Interviewer: The target is the archaeal protein TreF, or possibly one domain of it: MKTYLMIWYNSDGGATPSEIKNRLMSLGFQPIQGPYDYVYDWGDNVDVYEILEFGDKVHLSLQDMGVIFKLETSEGYH

The starting binder is a nanobody: DVQLQASGGGSVQAGGSLRLSCVASQNISNILIVGWYRQVPGSQRERVALIIGDTIKYAGSVEGRFTISRDNAKNSIYLQMNNLKPEDSAVYYCRAMHGRVYWGQGTQVTVSS

Co-folded model of the target and the binder:
Amino acid sequence: MKTYLMIWYNSDGGATPSEIKNRLMSLGFQPIQGPYDYVYDWGDNVDVYEILEFGDKVHLSLQDMGVIFKLETSEGYH
Amino acid sequence: DVQLQASGGGSVQAGGSLRLSCVASQNISNILIVGWYRQVPGSQRERVALIIGDTIKYAGSVEGRFTISRDNAKNSIYLQMNNLKPEDSAVYYCRAMHGRVYWGQGTQVTVSS
Repeated sequence: MKTYLMIWYNSDGGATPSEIKNRLMSLGFQPIQGPYDYVYDWGDNVDVYEILEFGDKVHLSLQDMGVIFKLETSEGYH
Repeated sequence: DVQLQASGGGSVQAGGSLRLSCVASQNISNILIVGWYRQVPGSQRERVALIIGDTIKYAGSVEGRFTISRDNAKNSIYLQMNNLKPEDSAVYYCRAMHGRVYWGQGTQVTVSS
């Protein structure tokens, strides 16, 4: 089970790309190449509640940074 | 990489108390999600307690009896288990989530009636 994040930066304000990267990596996201910008790997023993509470924390952490983002949780690729 | 070392298990009579400890190999202040799981042979690991940032969640079967805490200065996660029951007997595993899952090796808890 993995949570993926795609992010869109605001050129007219908000936090810098470096500040946003540092925030996401401090939450445990790792940068990736592909259709998404970041990944968080839950492994096999994750409760849906953990994923939802983490998603809420991501939203709260980014809400004042002037970015648009998408979260998607799935089994992921390998 | 985060390595986790669990300890504090043992045998206790029903109604007794135990305190489990889990020491991390590095600073855990940045780790948003930590917790304790338990497993009885032949079953899946089940969630016992979680800390998610400022939010704490318990399994219904342990709520009011167990208390999870963390001490970031000691790189440690704790589970205080009070009013233990025979059905609490299991191997207890600490877990940390930081971009990937990290598990401790487990510590046996045995509660006799």

Where do they meet?

Designer: On target helices carrying S26, E50 and F54, a strand from Y40 to G43, and adjoining loops. The nanobody uses all three CDRs and some framework; numbering is sequential along each chain. Every structure and binding effect here is predicted by computation, not measured.

Interviewer: Take V101F. The binder's V101, in CDR3, grazes target D41, W42 and G43.

Designer: It is strongly disfavored by the calculation. No reliable pose emerges, perhaps because the ring is too bulky beside that strand.

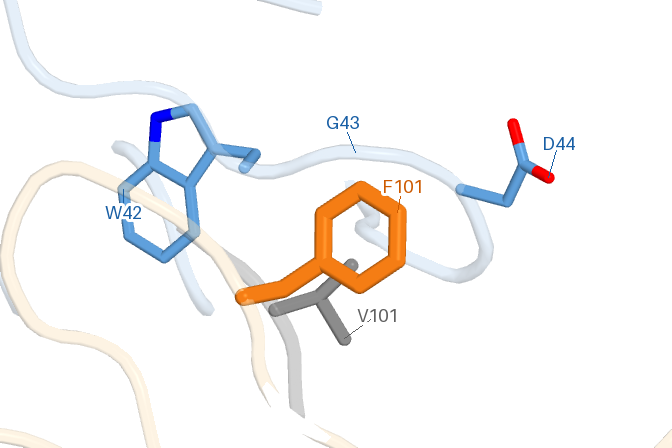
V101F near target W42, G43 and D44, with the old side chain gray, the new one orange and target residues blue. These views use one predicted model apiece and draw its polar contacts as dashes; the description keeps to bonds found in a majority of the models.

Interviewer: And H98Q? That CDR3 histidine rests against target G28.

Designer: The calculation strongly disfavors it and cannot place the binder with confidence. A flat ring may cover the exposed backbone at glycine better than a flexible amide.

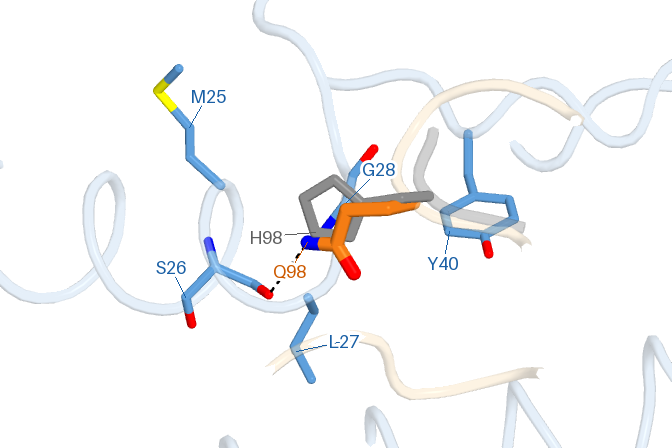
H98Q beside target M25 to G28 and Y40.

Interviewer: What about H98F together with K57L? The binder's K57, in CDR2, touches and hydrogen-bonds to target Y49.

Designer: The pair is favored and becomes the working design. F98 spreads across target S26, L27 and G28, while L57 touches Y49 without the hydrogen bond. Binder I33 gains contact with target E50, and binder Y37 loses its hydrogen bond there. Broader ring coverage may help, but the substitutions share the credit.

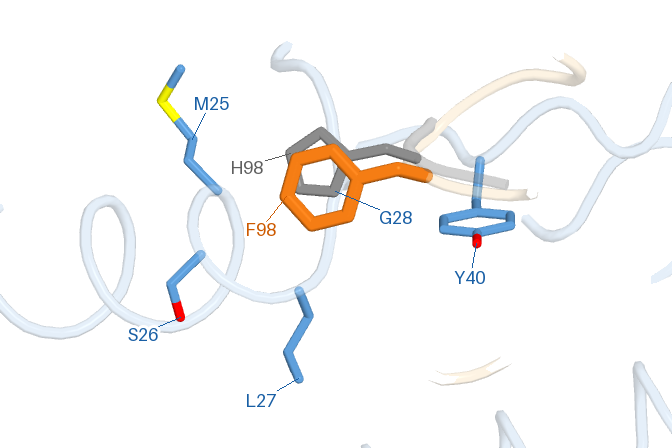
H98F beside target M25 to G28 and Y40.

Interviewer: Then I33V with G99L? In CDR1, I33 contacts target W42 and E50; in CDR3, G99 hydrogen-bonds to target D41, backbone to backbone.

Designer: This design is heavily disfavored, with no dependable pose. Valine may lose reach, or leucine may crowd the backbone pairing; we cannot separate them.

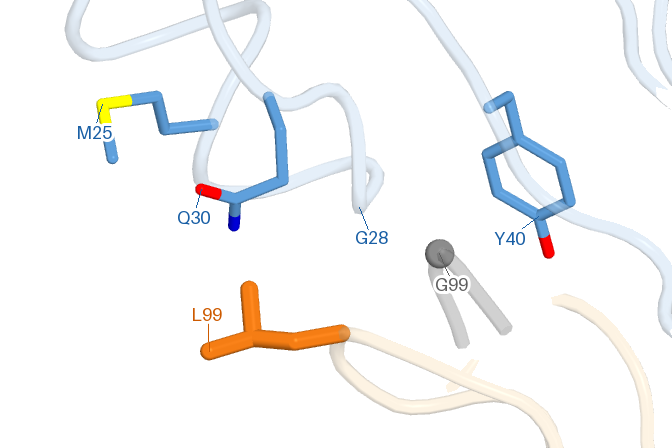
G99L near target M25, G28, Q30 and Y40.

Interviewer: How does L32F fare? This CDR1 leucine lies against the target's F54 and K57.

Designer: The calculation favors it, so it joins the working design. F32 keeps both contacts and adds target E53. The larger ring probably covers more of the helix, including the nonpolar stems of its charged side chains.

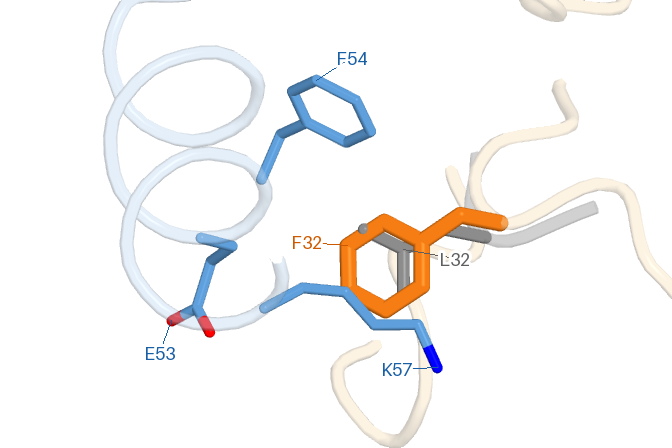
L32F with target E53, F54 and K57.

Interviewer: And T55I, where the CDR2 threonine just brushes target E53?

Designer: The calculation is essentially indifferent, and threonine stays. Isoleucine sits more fully against E53, but that contact may be too peripheral to matter.

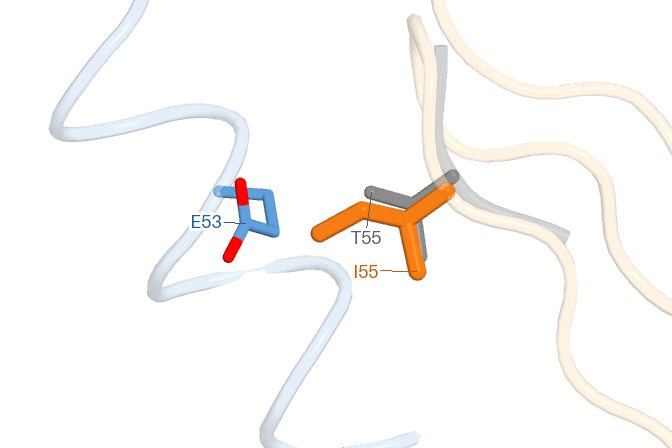
T55I beside target E53.

Interviewer: Consider I33K with F98M. I33 meets target W42 and E50, and F98 covers target S26 to G28.

Designer: Together they are strongly disfavored, and the pose becomes uncertain. Burying a charge beside tryptophan could be costly, as could losing the ring at 98. Either might be responsible.

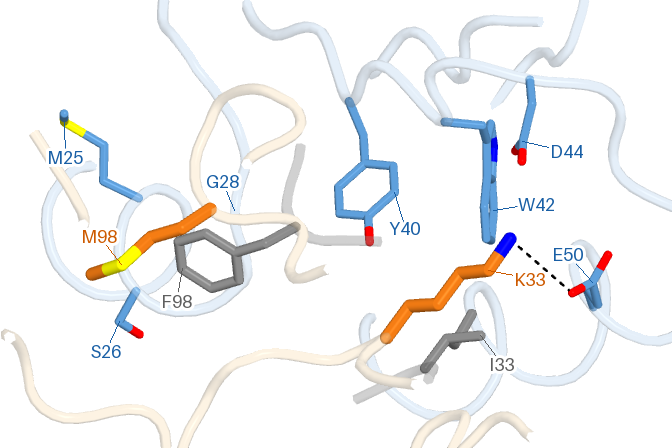
I33K and F98M among target M25, S26, G28, Y40, W42, D44 and E50.

Interviewer: What of G99N with R100Q? G99 pairs with target D41's backbone, and R100 only skims that residue.

Designer: Strongly disfavored, without a trustworthy pose. The design adds a side chain at the backbone pairing and removes a positive charge near aspartate; either could hurt.

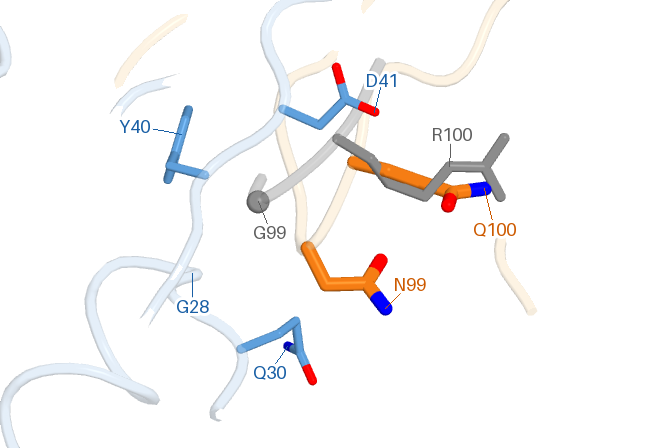
G99N and R100Q laid onto the earlier design's pose, near target G28, Q30, Y40 and D41.

Interviewer: And N30I? The binder's N30, in CDR1, makes slight contact with target S26.

Designer: The prediction is about level, so asparagine remains. Isoleucine finds no lasting target contact, suggesting this position contributes little.

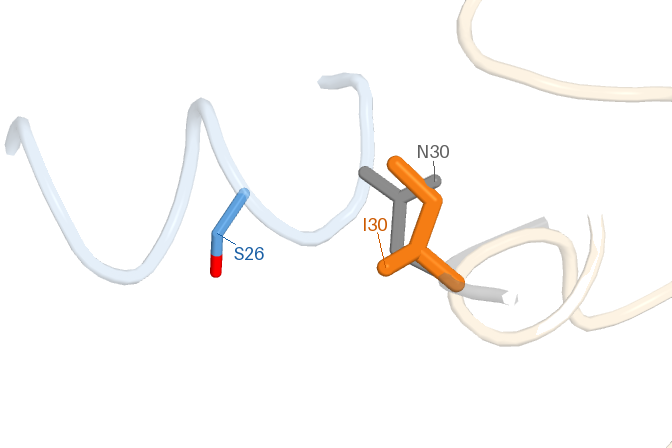
N30I near target S26.

Interviewer: What does G99T do alone, at that backbone link to target D41?

Designer: It is strongly disfavored by the calculation, and no convincing pose remains. Here the cost belongs to position 99. The loop may need glycine's small size or backbone freedom to meet the strand.

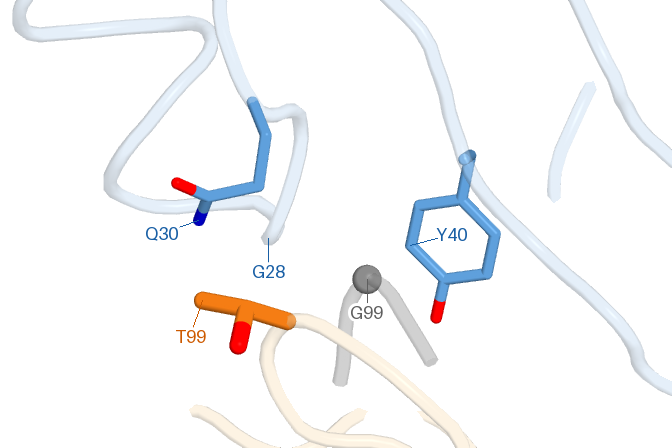
G99T laid onto the earlier design's pose, near target G28, Q30 and Y40.

Interviewer: How about L50F with R100K? The binder's L50, in CDR2, leans on target E50, while R100 grazes target D41.

Designer: The calculation heavily disfavors them and settles on no clear pose. Lysine preserves the charge, so crowding by phenylalanine is a plausible suspect, though it is not isolated.

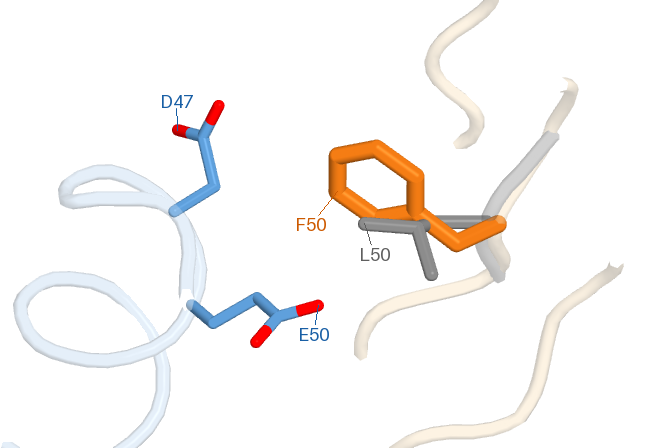
L50F with target D47 and E50.

Interviewer: And L50K, replacing that same leucine against target E50?

Designer: Strongly disfavored. The lysine forms salt bridges with target D47 and E50, but binder R47 loses its own bridge to D47. Lysine may be competing with the arginine while giving up leucine's snug fit. New salt bridges need not improve predicted binding.

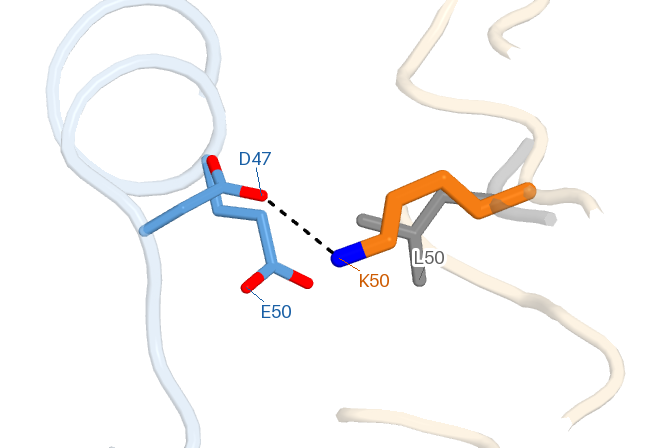
L50K with target D47 and E50.

Interviewer: What happens with I52P? This CDR2 isoleucine contacts target Y49, E50 and E53.

Designer: The design is sharply disfavored, and its placement is unreliable. Proline probably removes side-chain coverage of the helix and may distort CDR2.

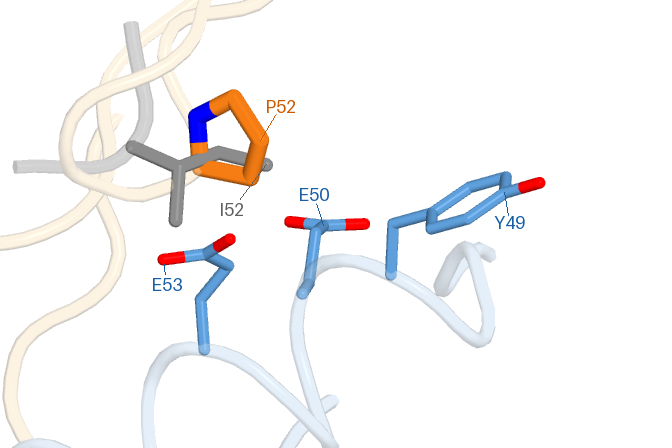
I52P facing target Y49, E50 and E53.

Interviewer: Take F32L with M97T. F32 covers target E53, F54 and K57; M97, in CDR3, lies against target W42 and hydrogen-bonds through its backbone to target Y40.

Designer: This is strongly disfavored, with no secure pose. Earlier designs docked with L32, so suspicion falls on the short, branched threonine beside W42, although both substitutions may contribute.

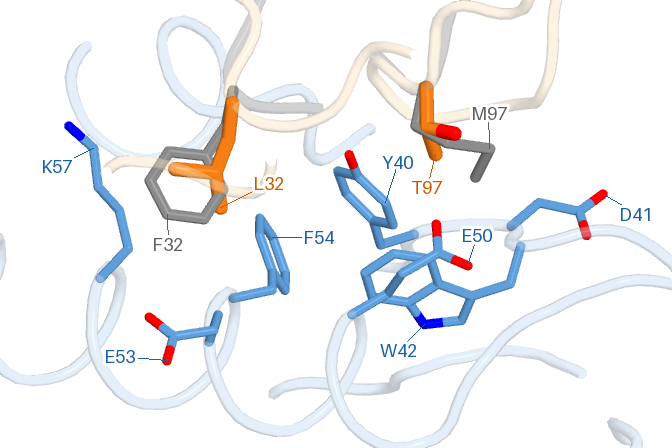
M97T and F32L among target Y40 to W42, E50, E53, F54 and K57.

Interviewer: And V101P? The valine here lightly touches target D41 and W42.

Designer: It is favored by the calculation and enters the working design. P101 settles against target W42 and G43. Binder Y37 gains contact with target N45, M97 with target Y40, and G99 adds a backbone hydrogen bond to Y40. Compact proline may fit where phenylalanine does not, while holding CDR3 in a suitable shape.

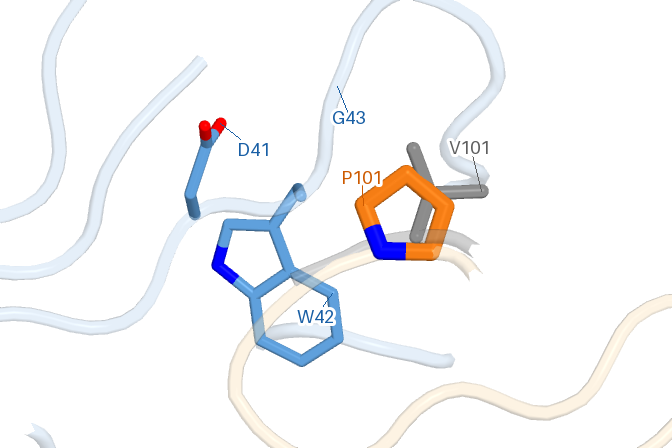
V101P beside target D41, W42 and G43.

Interviewer: What about P101N, given proline's contacts with target W42 and G43?

Designer: The calculation strongly disfavors it. Asparagine hydrogen-bonds to W42's backbone, but binder R95 loses its bond to target N45's backbone. A small nonpolar residue seems to suit this spot better.

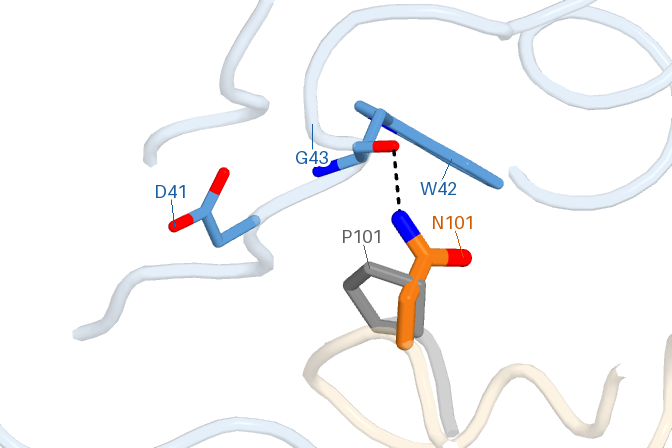
P101N beside target D41, W42 and G43.

Interviewer: And L57N? In the working design, that binder leucine rests against target D47.

Designer: The result is roughly neutral, and leucine is kept. N57 touches and hydrogen-bonds to target Y49, apparently an even trade.

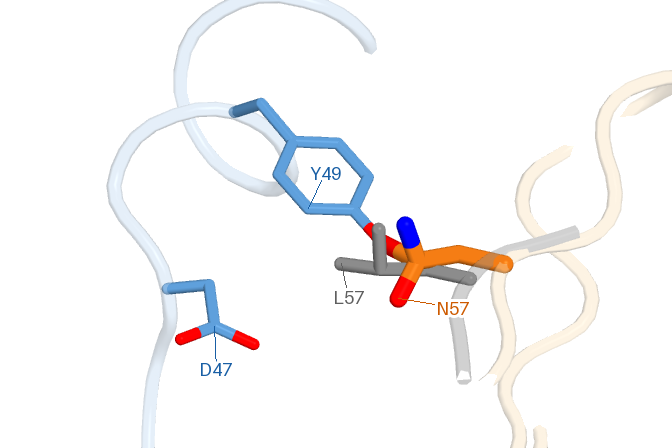
L57N with target D47 and Y49.

Interviewer: How does G99P fare? The glycine's backbone now hydrogen-bonds to target Y40 and D41.

Designer: It is disfavored, though less severely than threonine was. P99 touches target Q30 and makes neither hydrogen bond, consistent with its constrained backbone and missing amide hydrogen. Contacts shift elsewhere: binder F32 trades target E53 for L27, I33 trades E50 for F54, I52 leaves Y49, and Y37 regains its bond to E50. These contacts do not explain the milder penalty.

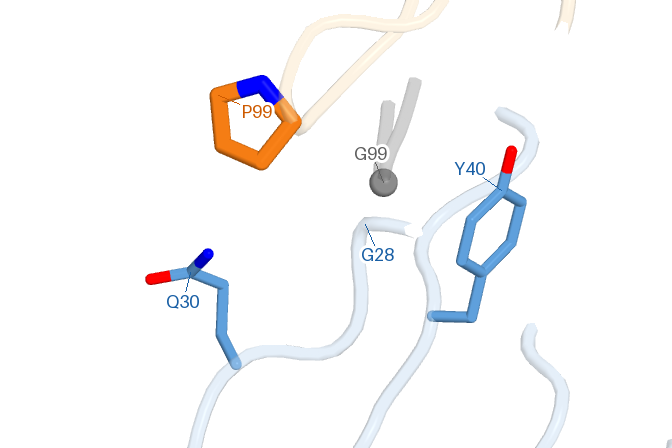
G99P near target G28, Q30 and Y40.

Interviewer: Which design is best overall?

Designer: The one carrying L32F, K57L, H98F and V101P. The calculation strongly favors it over the start, and its predicted interface is confident: DVQLQASGGGSVQAGGSLRLSCVASQNISNIFIVGWYRQVPGSQRERVALIIGDTILYAGSVEGRFTISRDNAKNSIYLQMNNLKPEDSAVYYCRAMFGRPYWGQGTQVTVSS

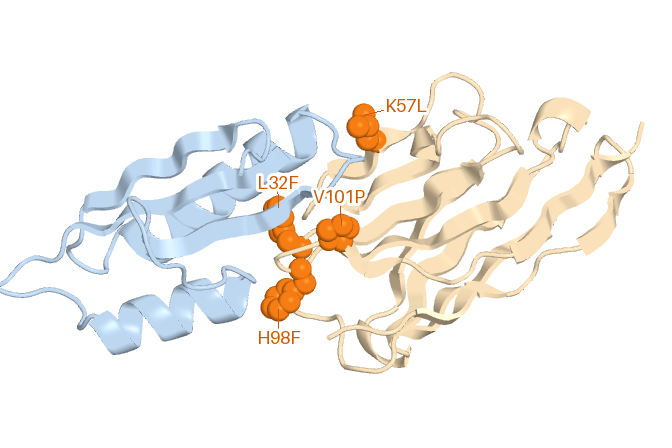
The final complex, with the target pale blue, the binder pale orange and side chains that differ from the start as orange spheres.

Interviewer: So what does this target want from a binder?

Designer: The predictions favor nonpolar coverage around a few polar anchors. They favor phenylalanine at binder 32 against the target's E53, F54 and K57, and probably at 98 over target S26 to G28. Leucine at 50 and isoleucine at 52 suit the helix around target E50. I33 and M97 contact target W42 and look worth keeping, although neither was changed alone. CDR3 is predicted to do best with glycine at 99, bonding to target Y40 and D41, and proline at 101.

The modelled anchors also include salt bridges from binder R47 to target D47 and from binder R95 to target E50, with binder Y37 and W103 against target N45. Binder positions 30, 55 and 57 tolerate the substitutions tried. The predictions argue against replacing G99, a bulky or polar residue at 101, glutamine at 98, proline at 52, and lysine at 50, however inviting the nearby acids look.